# Fitting an antibody Fv to a methionine-rich surface on a bacterial SCP2 domain

A surface rich in methionine is an awkward thing to recognize: its side chains are greasy and flexible, and they offer few directional bonds. The site on this bacterial SCP2 domain-containing protein combined several methionines and a phenylalanine, all on helices, with polar residues nearby.

Target sequence: MSLKELFAGLQEKINSDPSKIAGIAATYQFCLSGEGGGDYNVVFADGTGQVNEGLADNANITIRMEAVDFLDLTTGKLDAMGAFMTGKLKVEGDMSLAMRLQGLLG

Starting Fv: VH: QVQLVQSGAEVKKPGSSVKVSCKASGYTGERLIISWVRQAPGQGLEYLGIILIKKGATNYNEKFKGRVTITADKSTSTAYMELSSLRSEDTAVYYCARDEVDPEYGSYGIEVWGQGTMVTVSS VL: DVVMTQSPLSLPVTLGQPASISCRSSQSFHHSNGNINLYWFQQRPGQSPRRLIYKGSNRDSGVPDRFSGSGSGTDFTLKISRVEAEDVGVYYCMQQVQAPQTFGQGTKLEIK

The predicted pose of the binder on its target:
């Protein structure tokens, strides 16, 4: 599965269950390195979320991972907290937003 | 309540290895996380590494140049720390410690510490 | 690695007086809900460390209310409002913002 396909699926998931993103007003930046990598952002506002390719101007939180590890994160092969504790997932910006990540991706 | 029980004190010669065990009781879930920390006499706390018991994922302090190996037996909820090529400066109390994580609130930090294992390296 | 720098390293305090221990990080911590991945431990002579404060400012079970943690960004403080004889020991801050977790050097509190 490519990152582009993964983020398209994330967009559909966000649109299908707005209750999971209710009250979120933030921009998540994903900087995914290595083979098949790329940058994506998700802008949450007004009970909606929009997935975009590239870098956002002012992300509230930036998640840095290798792309292969990110794919494992979204398939459940890699636990988000475990990835954080072992350094496979790096967080810059607002750590409180990181706690919502597992629910947003899964 | 989680308790951490470590193996007993050891006296080792330079160049040998030591393997310290840490048995966790009272918690066997997916998120049992064991950190290893040492303290040389009169010195501060020094991180060695961490293991996620169920998944086996690890992270190490690079200072030890690959001399430390952390493993686990998930069937017994036991973590192991092996330090090889021992030097006199490795004389320390070795602690295991448990971090509890919550899916909503993240890591609560190191909550429970083992009793410590004194490792003395002398010729 | 995130470097944690404590001051002072030695803290002689008169019994009953306040004490303050500073911990500074090499990387800014940002947490909009106040749950900062910064922790404080106490190690009494001859004992294993004990957690005092978790997530920046939360006292652990059984920790007296004379202990408080505060701070944000790069600057964090543990305060003891009135030092008691049982407070003698070494105090450590620790971060879990970025692996590997790292400790400050420790602050030895003594009654003078």

All structures and binding effects described here came from a prediction model, with nothing measured at the bench. Antibody residues are marked HC (heavy chain) or LC (light chain) and numbered sequentially along each chain, while unmarked residues belong to the target. Each round was compared with the parent sequence, meaning the best design up to that point.

## Round 1: LC V97T

LC V97T, in CDR-L3, was predicted to be harmless but brought no gain. Valine and the similarly sized threonine both only grazed Phe84 and Met95, so the added hydroxyl apparently had little to do. The parent sequence stayed.

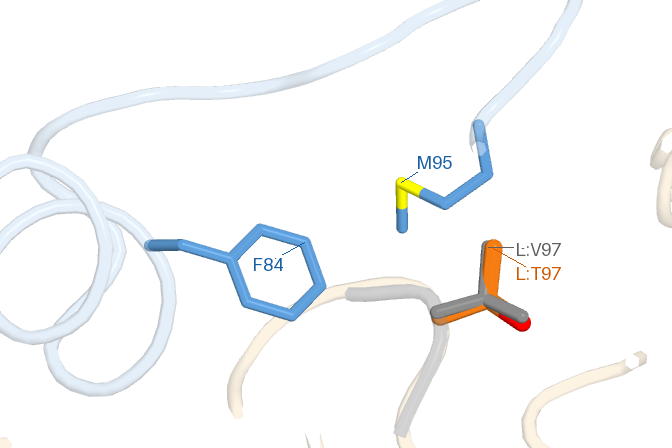
LC V97T near Phe84 and Met95, with the old side chain gray, the new one orange and target residues blue. These views use one predicted model apiece and draw its polar contacts as dashes; the text goes by what most predictions agree on, which may be fewer bonds.

## Round 2: HC R31L and HC A57T

Predicted affinity rose with HC R31L and HC A57T, and both were carried forward. In CDR-H1, an arginine that skimmed Asp79 became a leucine resting on Met81. In CDR-H2, threonine settled against Thr86, which alanine had hardly reached. Each plausibly improved the fit, but neither was tried alone, so the credit could not be divided.

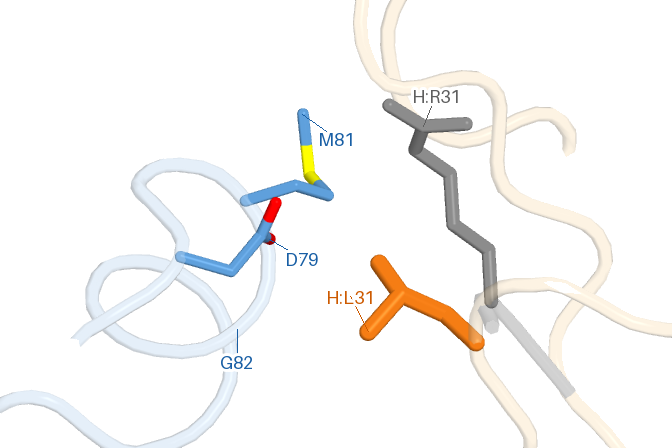
HC R31L with target Asp79, Met81 and Gly82.

## Round 3: LC S32R and LC Q101L

With LC S32R and LC Q101L, the Fv was far less likely to bind, by the model, and both were dropped. LC Ser32 in CDR-L1 had hydrogen-bonded to Asp94 and Ser96, with its backbone also bonding to Asp94, whereas LC Gln101 in CDR-L3 had no consistent target contact. Arginine may have been too long for serine's close polar fit. However, the variant could not be placed reliably on the target, and either mutation could have been responsible.

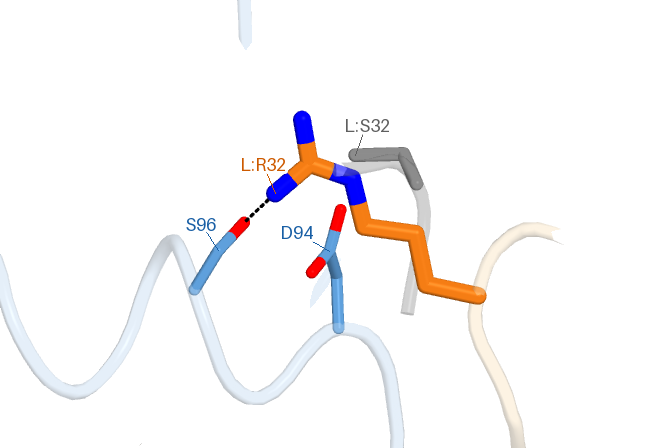
LC S32R beside target Asp94 and Ser96.

## Round 4: HC I50L

HC I50L left predicted affinity about level and was not kept. Both isomers lay against Met85 from CDR-H2, which suggested that the position of the side-chain branch mattered little.

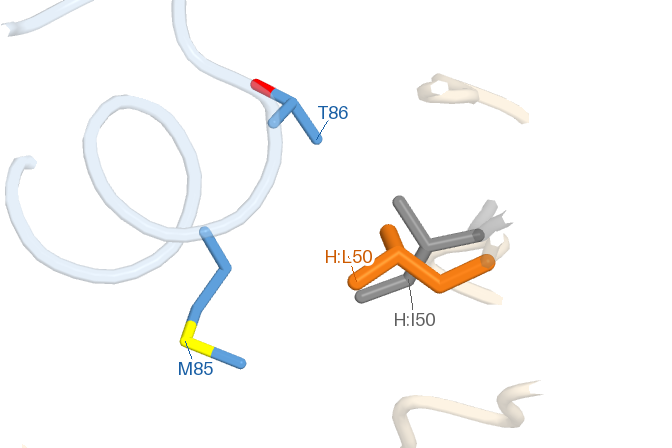
HC I50L with target Met85 and Thr86.

## Round 5: LC H31N and LC Q101Y

The pairing of LC H31N and LC Q101Y was predicted to be severely damaging, so the parent sequence stood. LC His31 had leaned on Met95, and the variant gave no trustworthy bound structure for comparison. Losing the histidine ring may have mattered. Yet LC Gln101 was also replaced in round 3, so an indirect role for it, perhaps in supporting the loops, was also plausible.

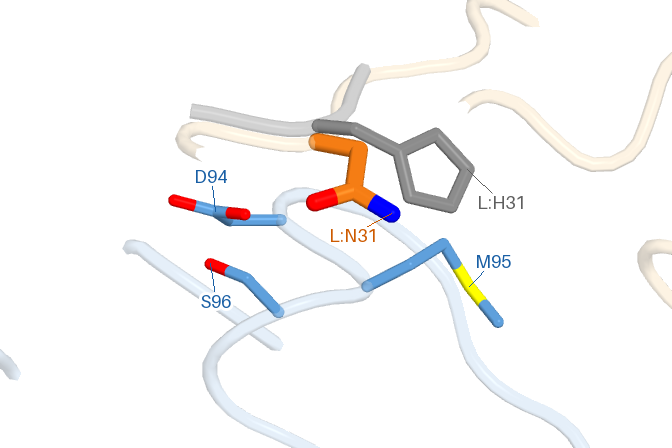
LC H31N alongside target Asp94, Met95 and Ser96.

## Round 6: HC G106W

HC G106W, in CDR-H3, was predicted to be strongly advantageous and entered the parent sequence. Glycine had only brushed Met81 and Met99. Tryptophan nestled among Ala80, Met81, Phe84, Val91, Met95, Ala98 and Met99, and covering this nonpolar patch with a broad ring probably explained the gain.

The surrounding contacts shifted too. HC Leu52 and HC Val101 took over from HC Ile50 and HC Asp99 on Met85, while HC Tyr108 met Met81 and HC Leu31 left it.

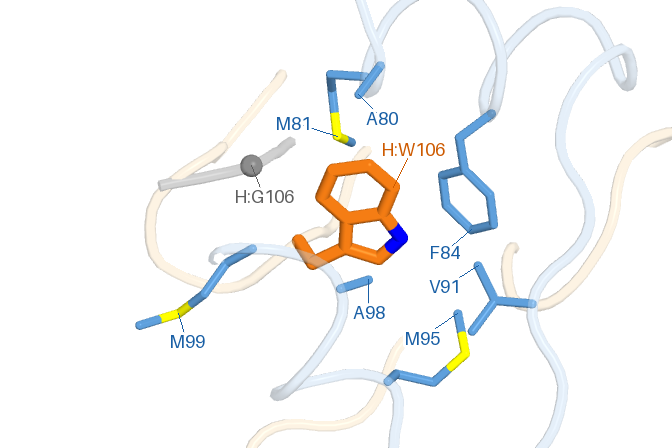
HC G106W among target Ala80, Met81, Phe84, Val91, Met95, Ala98 and Met99.

## Round 7: LC H30S and LC H31Y

Predicted affinity fell with LC H30S and LC H31Y, and neither was retained. Serine preserved the backbone-to-backbone hydrogen bond with Met95 but lost the packing of LC His30 against Gly93 and Asp94. Tyrosine still touched Met95, as LC His31 had.

Elsewhere, LC Gln98 reached Lys90, but HC Val101 lost Met85 and HC Trp106 lost Met95. Thinner packing was a reasonable explanation, though the two mutations were not separated.

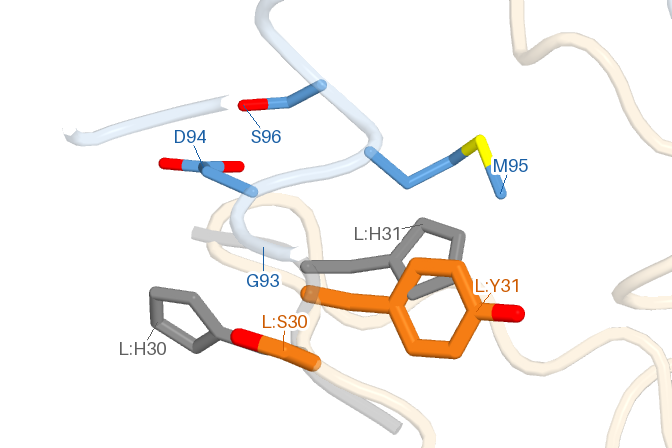
LC H30S and LC H31Y with target Gly93, Asp94, Met95 and Ser96.

## Round 8: HC L52S

HC L52S was predicted to be harmful and was discarded. This CDR-H2 leucine had covered Gly82, Met85 and Thr86, whereas the small, polar serine held no lasting contact. HC Thr57 also came off Thr86, and HC Trp106 off Met95 and Met99. Leucine's nonpolar bulk therefore seemed to help seat other parts of the heavy chain as well.

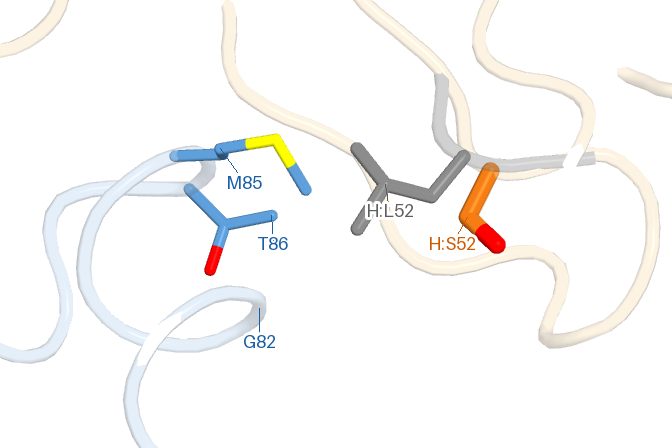
HC L52S near target Gly82, Met85 and Thr86.

## Round 9: LC Q96S

By the model, LC Q96S made the Fv more likely to bind, and it joined the parent sequence. The contacts did not explain why. Both CDR-L3 side chains made only glancing contact with Phe84, and the one other difference was that LC Asn33 no longer rested on target Ser96.

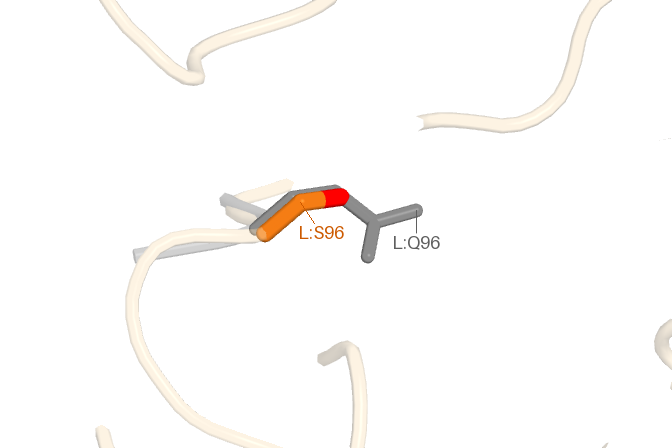
LC Q96S, with no target residue close enough to be drawn.

## Round 10: HC W106L and LC S96Q

Combining HC W106L with LC S96Q made predicted affinity fall steeply, and the parent sequence was kept. Leucine reached most of tryptophan's partners but missed Met95, while the restored glutamine stayed at the fringe of Phe84. HC Leu52 lost Gly82 and Thr86, and HC Thr57 lost Thr86, although HC Ile50 gained Met85 and HC Lys55 gained Asp79.

Leucine may have filled the patch less well than a flat ring. The pair also undid the gain of round 9, so leucine's own cost remained uncertain.

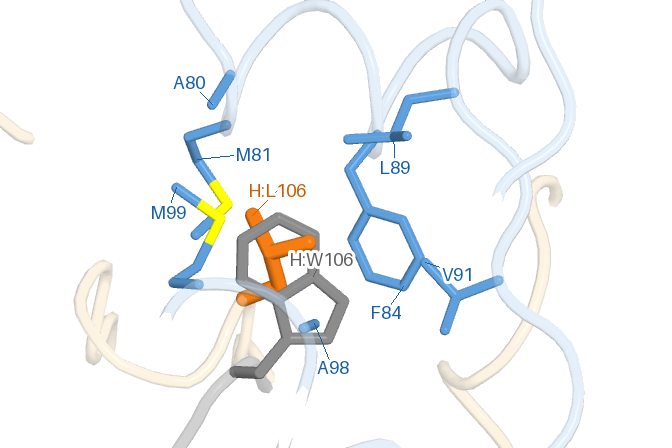
HC W106L among target Ala80, Met81, Phe84, Leu89, Val91, Ala98 and Met99.

## Round 11: HC I50L and HC N59P

Together, HC I50L and HC N59P were predicted to be tolerated, without displacing the parent sequence. Leucine, like isoleucine by this stage, scarcely reached Met85, and proline gave up asparagine's contact with Thr86. HC Leu52 and HC Thr57 also left Thr86, HC Leu52 left Gly82, and HC Trp106 gained Val91. Packing around Thr86 thus looked dispensable in this background.

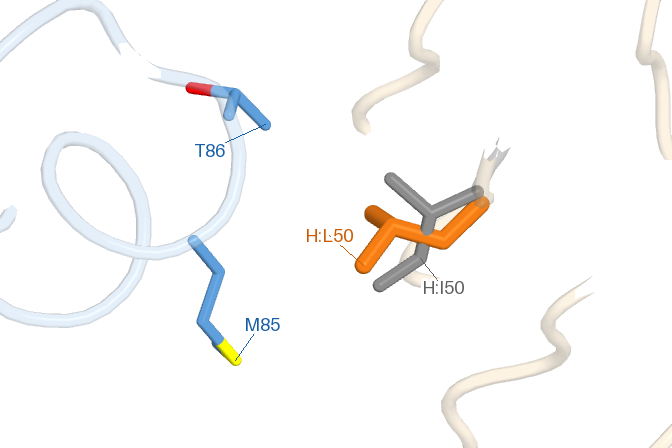
HC I50L beside target Met85 and Thr86.

## Round 12: LC A99Q

Predicted affinity hardly moved with LC A99Q, so alanine stayed in CDR-L3. The longer glutamine turned faint contacts into packing on Thr86 and Gly87 and a hydrogen bond to the Met85 backbone. HC Asn59 also bonded to the Thr86 backbone. The cost of stripping water from these polar groups may have cancelled the benefit.

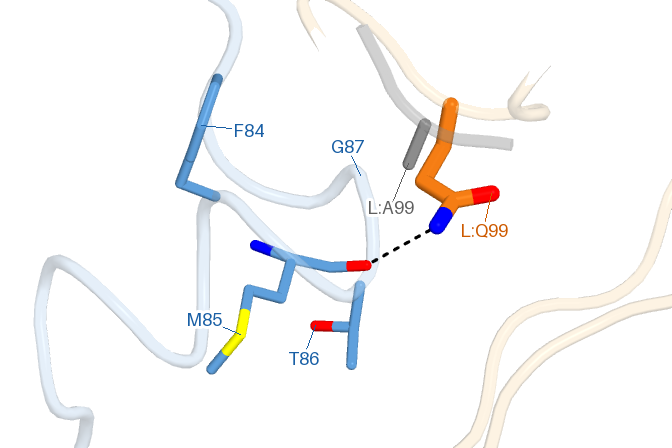
LC A99Q with target Phe84, Met85, Thr86 and Gly87.

## Round 13: HC E104D

HC E104D was predicted to be neutral and was not adopted. Both acids sat at the edge of Met99, and HC Trp106 picked up Val91. Shortening a peripheral CDR-H3 side chain while keeping its charge apparently changed little.

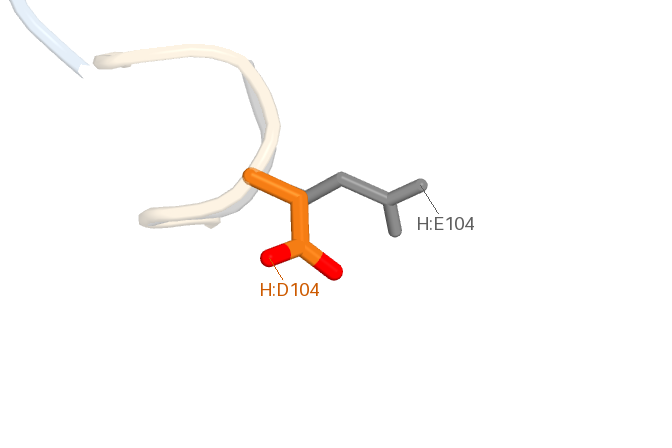
HC E104D, with no target residue near enough to show.

## Round 14: HC W106F

With HC W106F, the Fv was about as likely to bind, by the model, and tryptophan remained in the parent sequence. Phenylalanine kept the same partners: Ala80, Met81, Phe84, Met95, Ala98 and Met99. A single aromatic ring seemed sufficient, with no evident need for the indole nitrogen.

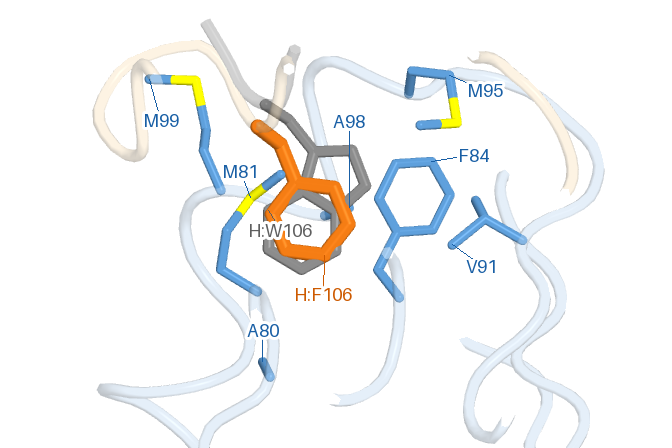
HC W106F among target Ala80, Met81, Phe84, Val91, Met95, Ala98 and Met99.

## Round 15: HC W106G and LC N33D

HC W106G plus LC N33D was predicted to be very harmful, and neither was carried forward. Glycine left only traces of contact with Met81 and Met99. The new CDR-L1 aspartate grazed target Ser96, where asparagine had made no stable contact.

HC Tyr108 lost Met81 and Phe84, and HC Leu52 lost Met85. HC Ile50 and HC Asp99 returned to Met85 and HC Asn59 bonded to the Thr86 backbone, without making up the loss. Given round 6, the missing ring was the likely main cause, though aspartate was never tried alone.

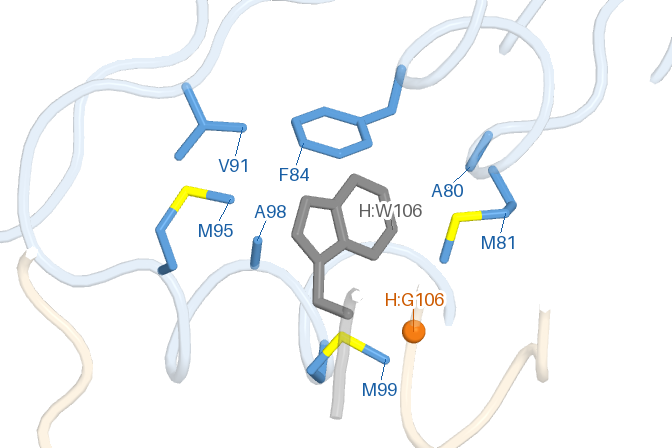
HC W106G with target Ala80, Met81, Phe84, Val91, Met95, Ala98 and Met99.

## Round 16: HC N59H

The model treated HC N59H as harmless but no improvement, leaving the parent sequence unchanged. Histidine lay against Thr86 as asparagine had, and HC Trp106 added Val91. Together with the proline variant, this suggested a permissive position.

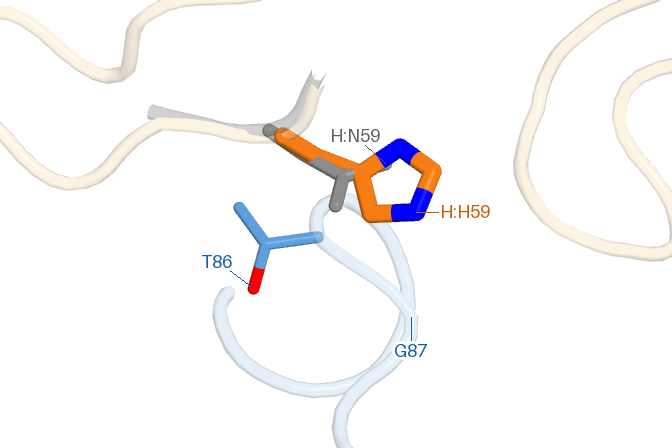
HC N59H near target Thr86 and Gly87.

## The resulting design

The best design was the one from round 9, carrying HC R31L, HC A57T, HC G106W and LC Q96S. Its predicted affinity was far above that of the start, and its interface was modelled with confidence.

Final Fv: VH: QVQLVQSGAEVKKPGSSVKVSCKASGYTGELLIISWVRQAPGQGLEYLGIILIKKGTTNYNEKFKGRVTITADKSTSTAYMELSSLRSEDTAVYYCARDEVDPEYWSYGIEVWGQGTMVTVSS VL: DVVMTQSPLSLPVTLGQPASISCRSSQSFHHSNGNINLYWFQQRPGQSPRRLIYKGSNRDSGVPDRFSGSGSGTDFTLKISRVEAEDVGVYYCMQSVQAPQTFGQGTKLEIK

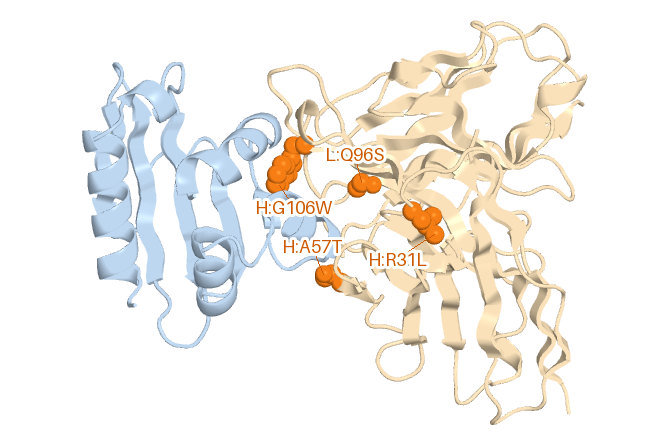
The whole final complex, with the target pale blue, the binder pale orange and side chains that differ from the start as orange spheres.

## What this target wanted from a binder

Above all, the predictions favored an aromatic side chain at HC 106, either tryptophan or phenylalanine, against the patch around Met81, Phe84, Met95 and Met99. They also preferred nonpolar leucine to serine at HC 52, over Met85. HC Ile33, HC Val101 and HC Tyr108 completed the cover of Met85, although they were never varied.

On the light chain, the favored arrangement kept LC His30 and LC His31 along Asp94 and Met95, with the small LC Ser32 hydrogen-bonding to target Asp94 and Ser96. Serine was preferred to glutamine at LC 96 for reasons that remained unclear. HC Leu31 and HC Thr57 were predicted to help as a pair, while LC 97, LC 99, HC 50, HC 59 and HC 104 accepted the substitutions tried without benefit.

The predictions argued against stripping bulk from HC 106 or HC 52. They also counselled caution with LC 30 to 32 and LC Gln101, although those were only changed in pairs. Extra hydrogen bonds near Thr86 brought no predicted gain, whereas covering the nonpolar patch brought the largest.